# Fitting a minibinder to the surface of RuvC

A protein surface that mixes oily and charged side chains poses an awkward chemical problem. A binder can gain by covering the oily groups, but it pays for every polar group it takes out of water without offering a partner. The site considered here, on the crossover junction endodeoxyribonuclease RuvC from an Aerophobetes bacterium, sets leucines and methionine among lysines and histidines.

The target sequence is: MIIMGIDPGTAITGYGLLKTSPLEDDGKRCPQVIDYGCIRTPSTEEMAKRLRIIYQKVSEIVHKYHPEEVAIEQVFLNKNSKTALSVGQARGVIMLAASSEGGKIFSYTPLEVKQAITGYGRAKKRQVQHMIKKLLFLPELPFPDDASDAIAVALCHYHSRKLKGLAKS

The starting minibinder, 83 residues long, is: EVRVIVSAEDYDDEDMVLLMFFFSYYLKLGYEHPEEVDIEDVLEFFRDVGQKFDPNFKIEYYPETNSFFAIFKGKSFTLRVER

Modelled complex:
Amino acid sequence: MIIMGIDPGTAITGYGLLKTSPLEDDGKRCPQVIDYGCIRTPSTEEMAKRLRIIYQKVSEIVHKYHPEEVAIEQVFLNKNSKTALSVGQARGVIMLAASSEGGKIFSYTPLEVKQAITGYGRAKKRQVQHMIKKLLFLPELPFPDDASDAIAVALCHYHSRKLKGLAKS
Amino acid sequence: EVRVIVSAEDYDDEDMVLLMFFFSYYLKLGYEHPEEVDIEDVLEFFRDVGQKFDPNFKIEYYPETNSFFAIFKGKSFTLRVER
């Protein structure tokens, strides 16, 4: 199974792909990072063109990997509305592209991502990064930070799926 | 309400503290549906995660106290689940 994680942004959108195995001996394999990167849009371009670039690139990634599930970080909408609005627009375009081949969409807040990775919502960035490296057997985090943030979202979803599997609902 | 009580010999090792928080959170979410928790699956997952930090990591479950006892780099910590 392939899980795609997304760190949405208009200037930079991070993405990461984790591959999980069907397991006869569950819990003995870690998910593998099979791809990651960033989608960049020029700040000098119109928003409509920037959103189209994001849509086209996410559609390409989805077509290449066919992720069954896509985890997207939720933005907090607050009174600093211009940045939140533009990230919300990017998020909407990403959701549209990511669902185009039947993938299921999941959302996680920044707090939920930190909690799923470290068990602690107030974890420092360094602690989150350290856990990601250990859980995925990485000598170094993927560069740039936006890509590693997207991998964190995917790993958050992987752990959340694991808990649902244990509950056997 | 599910609570997880953690204790350790000391808290000097940052990796051990991170594992304690990680396992605590996992148990809180799993025990929201306690009738469906498979202890052996939990132990296998915790062993897999802990061994990424310490190849000699060990953890066992004690039903009498509803607790998990772990050995990490020669030191112990305990997670006890309360309802």

All structures and binding effects described here are computed predictions, and none has been measured.

The binder meets the target with two helices and the loop between them. Helix 1 lies against target residues Q115 to Y120 and reaches H130, M131 and L163. Helix 2 touches the target around L135 and along the helix bearing K162 and L166. Each mutant is compared with the parent sequence, meaning the best design so far.

## The two binder helices

Binder K52, on helix 2, rests against target L135 and F137. Is the K52->L mutant predicted to bind more tightly than the parent sequence? No, predicted binding is weaker. The mutant has no reliably modelled position on the target, so there are no contacts to explain why leucine disappoints in this sequence despite two hydrophobic neighbours.

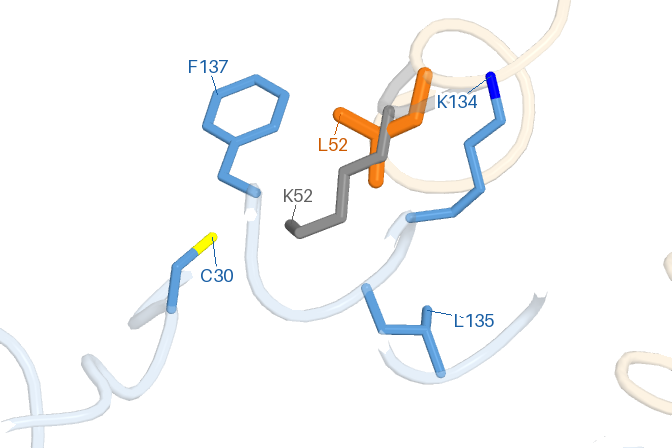
K52->L beside target C30, K134, L135 and F137, with the old side chain in gray, the new one in orange and target residues in blue. Throughout, dashed lines are the polar contacts of just the one model drawn; the text follows the consensus of the predictions, so the two can differ.

Binder Y26 touches target L163 and L166, while binder D48 only grazes target G27, K28 and R29. Are Y26->L and D48->L together expected to increase affinity? No, a large decrease is expected, and the binding arrangement becomes uncertain. Losing an aromatic ring beside two leucines could be responsible, as could losing a negative charge near a basic loop.

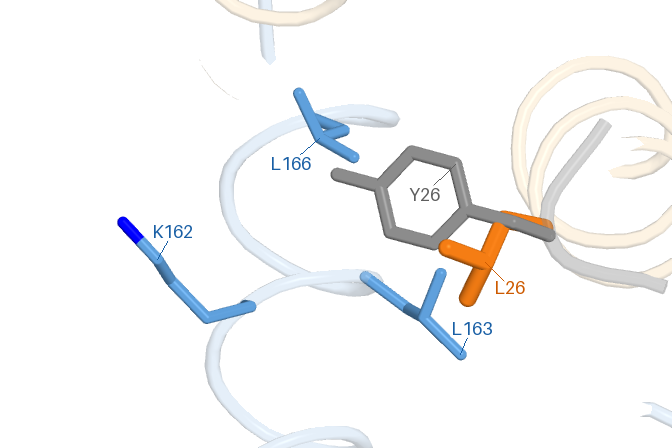
Y26->L with target K162, L163 and L166.

Binder Y25 covers target Q115, A116 and G119, and binder F53 lies against target M131 and K134. Should a mutant with Y25->S and F53->V be a priority to make? No, predicted binding falls sharply, and no dependable complex emerges. Both edits replace a broad ring with a small side chain, probably leaving surface uncovered, though their separate costs are unknown.

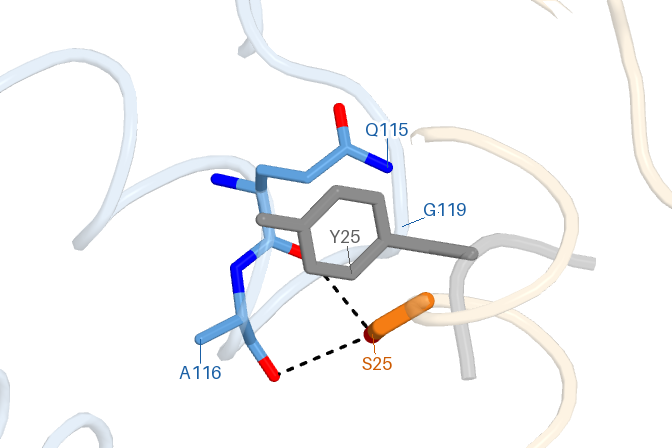
Y25->S with target Q115, A116 and G119.

Does F53->D alone, changing the ring that meets target M131 and K134, give tighter modelled binding? No, it is far weaker, and the binder cannot be placed with confidence. Aspartate might seem a partner for the lysine, but methionine and the hydrocarbon stem of lysine form an oily surface that probably suits phenylalanine much better.

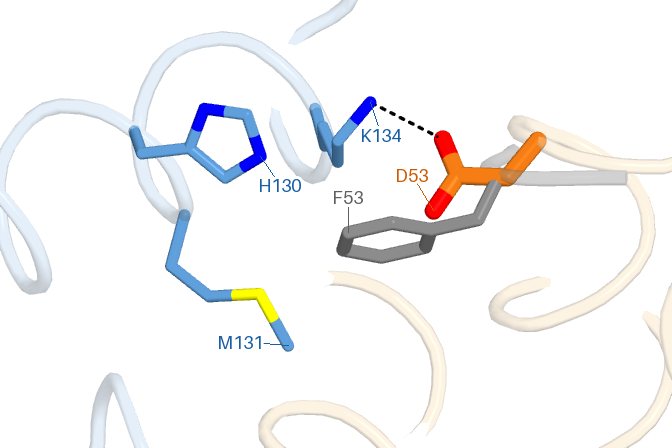
F53->D with target H130, M131 and K134.

Binder D48 sits at the fringe of the target's G27 to R29 loop. Is D48->K expected to raise affinity? No, a decrease is expected. The new contacts are uncertain, but the edit brings a positive charge toward target K28 and R29, so repulsion is a plausible cause. Charges can interact without close packing.

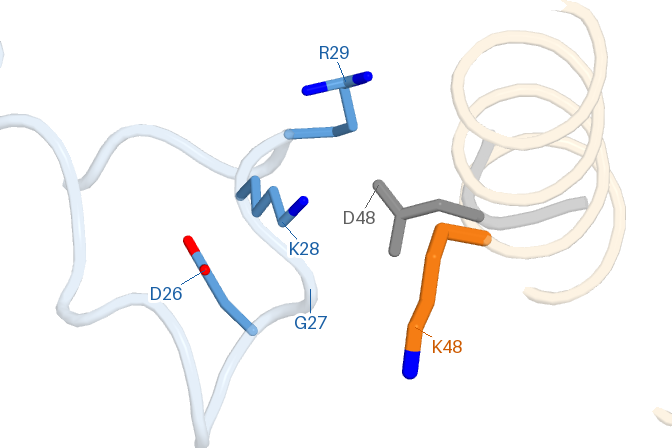
D48->K near target D26, G27, K28 and R29.

Binder L29, on helix 1, leans on target L163. Does L29->I deserve priority? There is no particular reason to choose it, as predicted binding is about the same. Isoleucine keeps that contact, although binder F21 loses touch with target G119, and binder Y25 with target A116. Either branched hydrocarbon appears adequate, and the parent sequence keeps leucine.

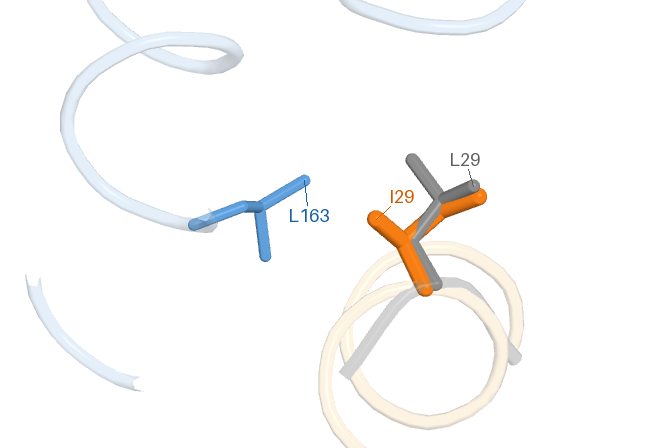
L29->I beside target L163.

## Around the target's histidines

Binder D15 sits against target H130 and forms a hydrogen bond with it. Is the D15->F mutant computed to bind more tightly? No, it comes out far weaker, with no trustworthy bound structure. Phenylalanine cannot replace the hydrogen bond and needs more room, which suggests that this spot suits a small polar partner.

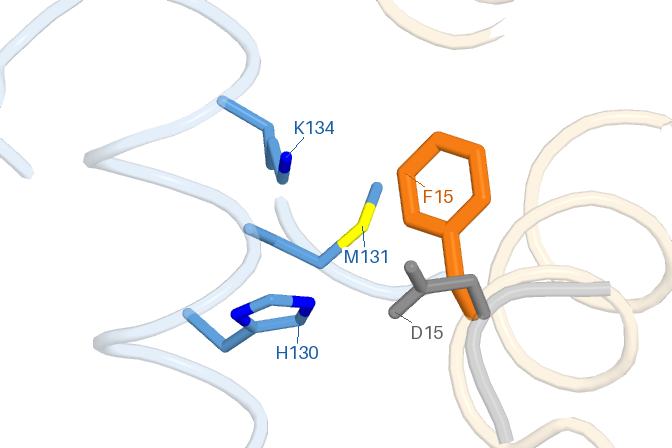
D15->F, overlaid on the parent sequence's pose, with target H130, M131 and K134.

Binder F22 nestles among target I117, M131 and H159, and its backbone forms a hydrogen bond with that of target T118. Should we expect F22->H to increase affinity? No, the prediction is a decrease, and the binder's placement is unresolved. Histidine keeps a ring but adds polar nitrogens, which are probably costly to bury in this largely nonpolar pocket.

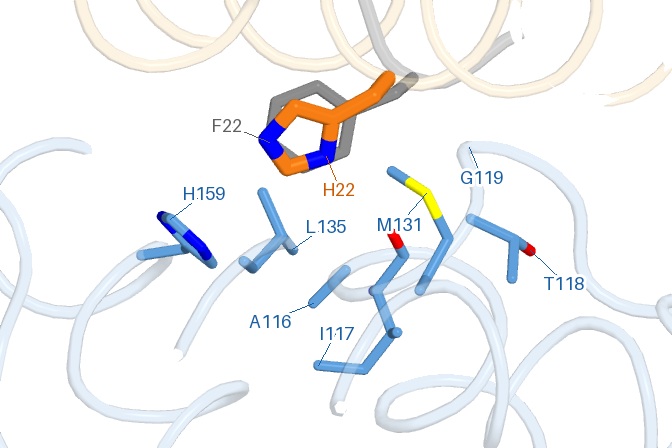
F22->H among target I117, T118, M131, L135 and H159.

Binder K52 still lies against target L135 and F137. Is K52->W worth prioritizing? No, computed binding drops steeply. Without a reliable model of the complex the cause is open, but a bulky, rigid indole may not fit where a flexible lysine does.

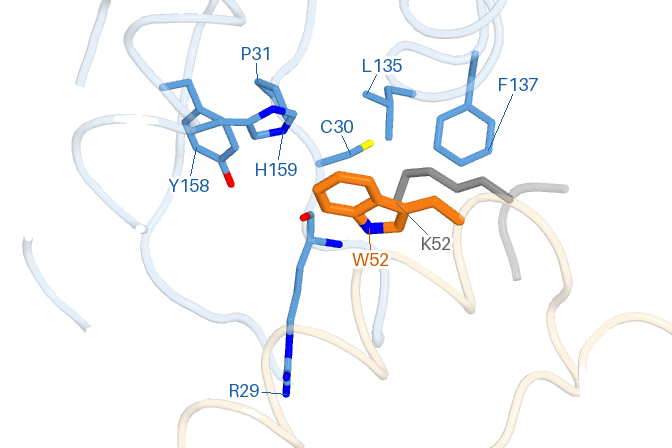
K52->W with target R29, C30, L135, F137 and Y158.

Binder F45, on helix 2, touches target K162. Is the F45->W mutant predicted to hold the target more tightly? Yes, much more tightly, and it becomes the parent sequence. W45 keeps the contact with K162 and also reaches target H159 and L166, so the larger ring probably helps by spanning successive turns of the target helix. Elsewhere, binder F22 gains contact with target T118, binder E35 replaces E36 against target A167, and binder Y25 loses target A116.

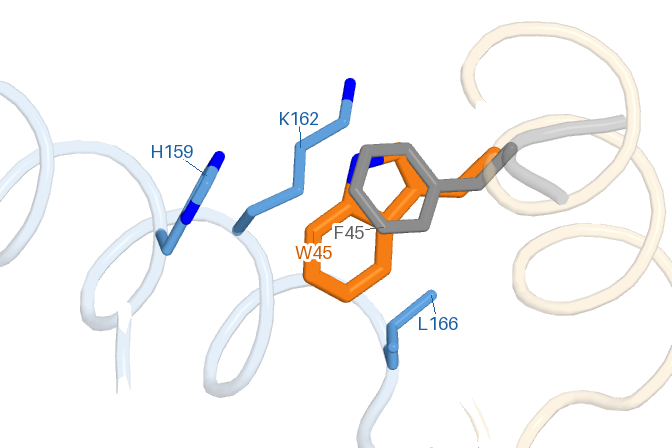
F45->W against target H159, K162 and L166.

## The flanks of the helical face

Binder F21 lies over target G119 and Y120, while binder G30 hardly reaches target L163. Are F21->R and G30->A expected to increase affinity? Yes, an increase is expected, and both are carried forward. R21 stays against target Y120, and A30 meets target L166. Binder D38 picks up target K168, while binder F22 loses its backbone hydrogen bond to target T118. Arginine may suit a partly exposed position, and alanine may steady the helix while adding contact, but neither edit can be credited alone.

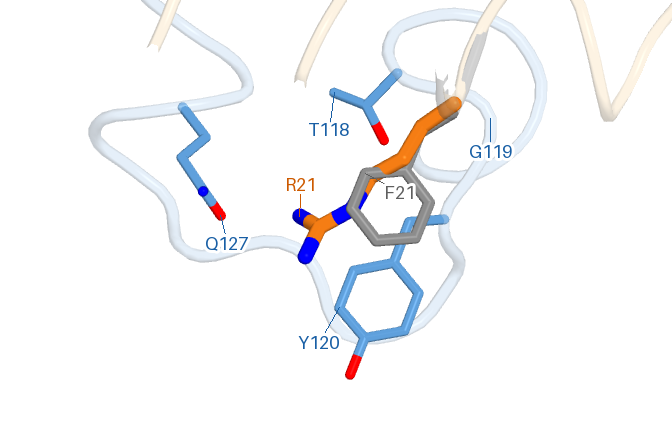
F21->R with target T118, G119, Y120 and Q127.

Binder D41 makes only glancing contact with target G165 and L166. Should D41->K be prioritized? Yes, predicted binding rises, and the edit joins the parent sequence. Lysine brushes the same residues just as lightly, so the contacts do not explain the gain. One possibility is a better charge balance in this acidic stretch of the binder.

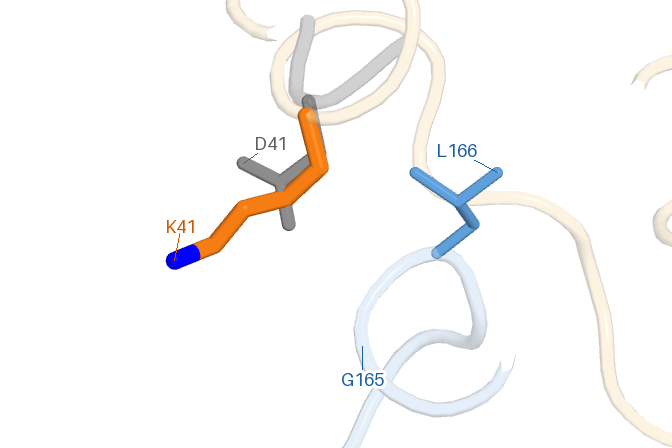
D41->K near target G165 and L166.

Binder E44 forms a salt bridge with target R29, and binder F53 still covers target M131 and K134. Does a mutant with E44->V and F53->R bind more tightly in the prediction? No, it is far weaker and has no well-defined place on the target. The lost salt bridge may matter, as may a charge on the oily patch. The latter would agree with F53->D, though this pair cannot separate the causes.

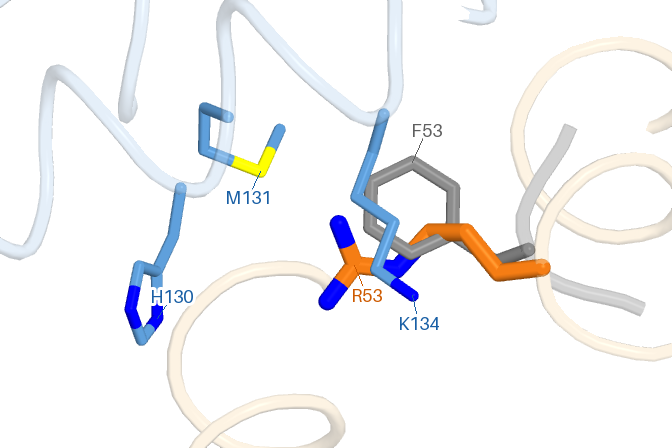
F53->R with target H130, M131 and K134.

## The connecting loop and the helix contacts

Binder H33, in the loop, skims target A167, and binder K52 now touches target C30, K134, L135 and F137. Is higher affinity expected from H33->R with K52->L? Yes, an increase is expected, and both edits enter the parent sequence.

R33 forms a hydrogen bond to the backbone of target L163 and lies along L163 and A167. L52 settles among target R29, C30, L135 and F137. Binder Q51 gains a hydrogen bond to target R29, and target L135 gains contact with binder F22 while losing binder V49. Since K52->L alone lowers predicted binding in the starting design, either the other edits make leucine more suitable or H33->R outweighs its cost.

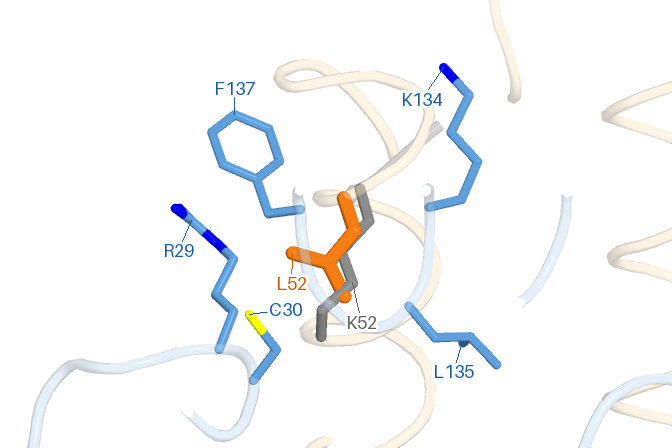
K52->L among target R29, C30, K134, L135 and F137.

Binder E14 forms a salt bridge with target R126 in the starting design, but in the parent sequence it merely brushes target Q127. Is E14->R one to prioritize? Not especially, as computed binding is essentially unchanged, and the edit is left behind. Arginine finds no lasting partner on the target, which suggests that this position now mostly faces water.

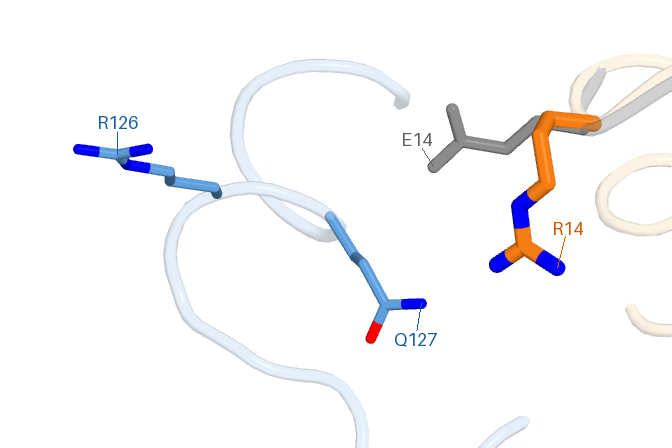
E14->R near target R126 and Q127.

Binder D38 touches target K168 and makes a backbone-to-backbone hydrogen bond with target L166. Is the D38->F mutant predicted to bind more tightly? No, binding stays about level, and aspartate is retained. Phenylalanine preserves both interactions and adds packing against L166. The backbone bond, which either residue can supply, may matter more than the side chain.

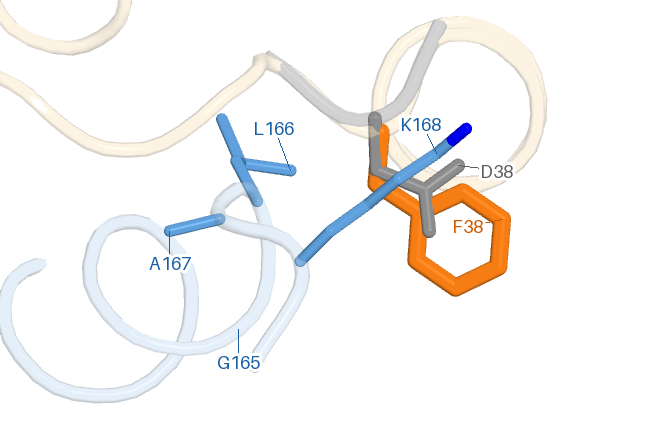
D38->F with target G165, L166, A167 and K168.

Binder R21 rests on target Y120, and binder F22 contacts target I117, M131, L135 and H159. Are R21->L and F22->L expected to improve affinity? No, little change is expected, and neither is kept. L21 still meets Y120, L22 touches target T118 in place of the ring's partners, and binder F53 gains target L135. That repacking may offset the smaller side chain. Taken with F22->H, the result hints that nonpolar character matters more than a ring at position 22.

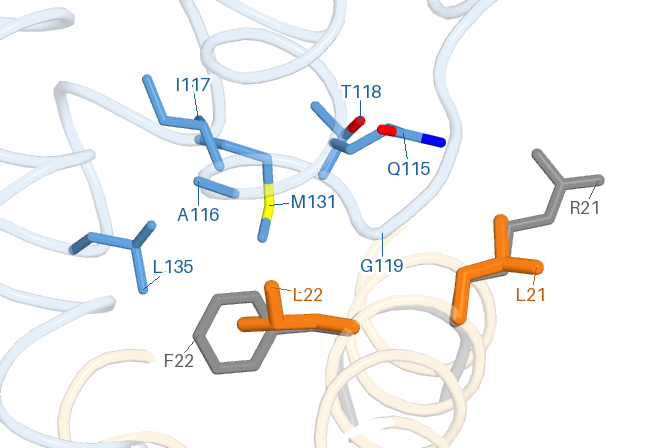
R21->L and F22->L with target Q115 to G119, M131 and L135.

Binder R33 has its hydrogen bond to the backbone of target L163 and contacts both L163 and A167. Should R33->E be given priority? There is no particular reason, since predicted binding is about the same, and arginine stays. Glutamate makes no steady contact, and the bond from binder Q51 to target R29 also disappears. These interactions therefore seem dispensable, which cautions against crediting them for the gain from H33->R with K52->L.

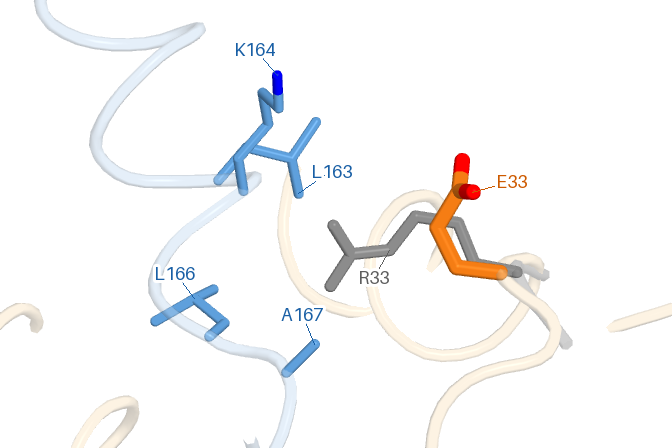
R33->E with target L163, K164, L166 and A167.

## What this surface asks of a binder

The best design carries F21->R, G30->A, H33->R, D41->K, F45->W and K52->L. Its predicted binding is far better than that of the starting design, and its interface is modelled with confidence.

Its sequence is: EVRVIVSAEDYDDEDMVLLMRFFSYYLKLAYERPEEVDIEKVLEWFRDVGQLFDPNFKIEYYPETNSFFAIFKGKSFTLRVER

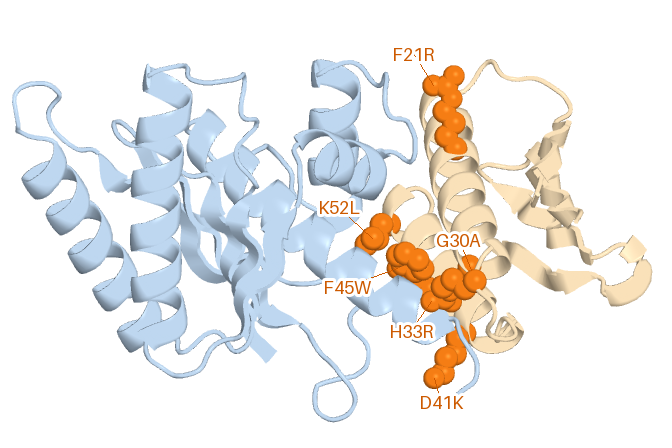
The whole final complex, with the target in pale blue, the binder in pale orange and side chains that differ from the start as orange spheres.

The predictions favor a broad nonpolar face across both binder helices. The clearest preference is for tryptophan at binder position 45, spanning target H159, K162 and L166. They also favor keeping phenylalanine at 53 against target M131 and K134, a nonpolar side chain at 22, and aspartate at 15 to form a hydrogen bond with target H130. Binder Y25, Y26 and E44 are prudent to keep, although each is changed only alongside another edit.

Around that face, the predictions favor lysine over aspartate at binder position 41, but the reverse at 48, near target R29. Binder R21 with A30, and R33 with L52, are supported as pairs, and leucine at 52 should not be assumed to help alone. Binder positions 14, 29, 33 and 38 tolerate the alternatives tried, so a contact gained or lost there need not change predicted affinity.

The changes to avoid, by these predictions, are a charge at binder position 53, a polar ring at 22, a bulky aromatic at 15 or 52, and a positive charge at 48, facing the target's basic loop.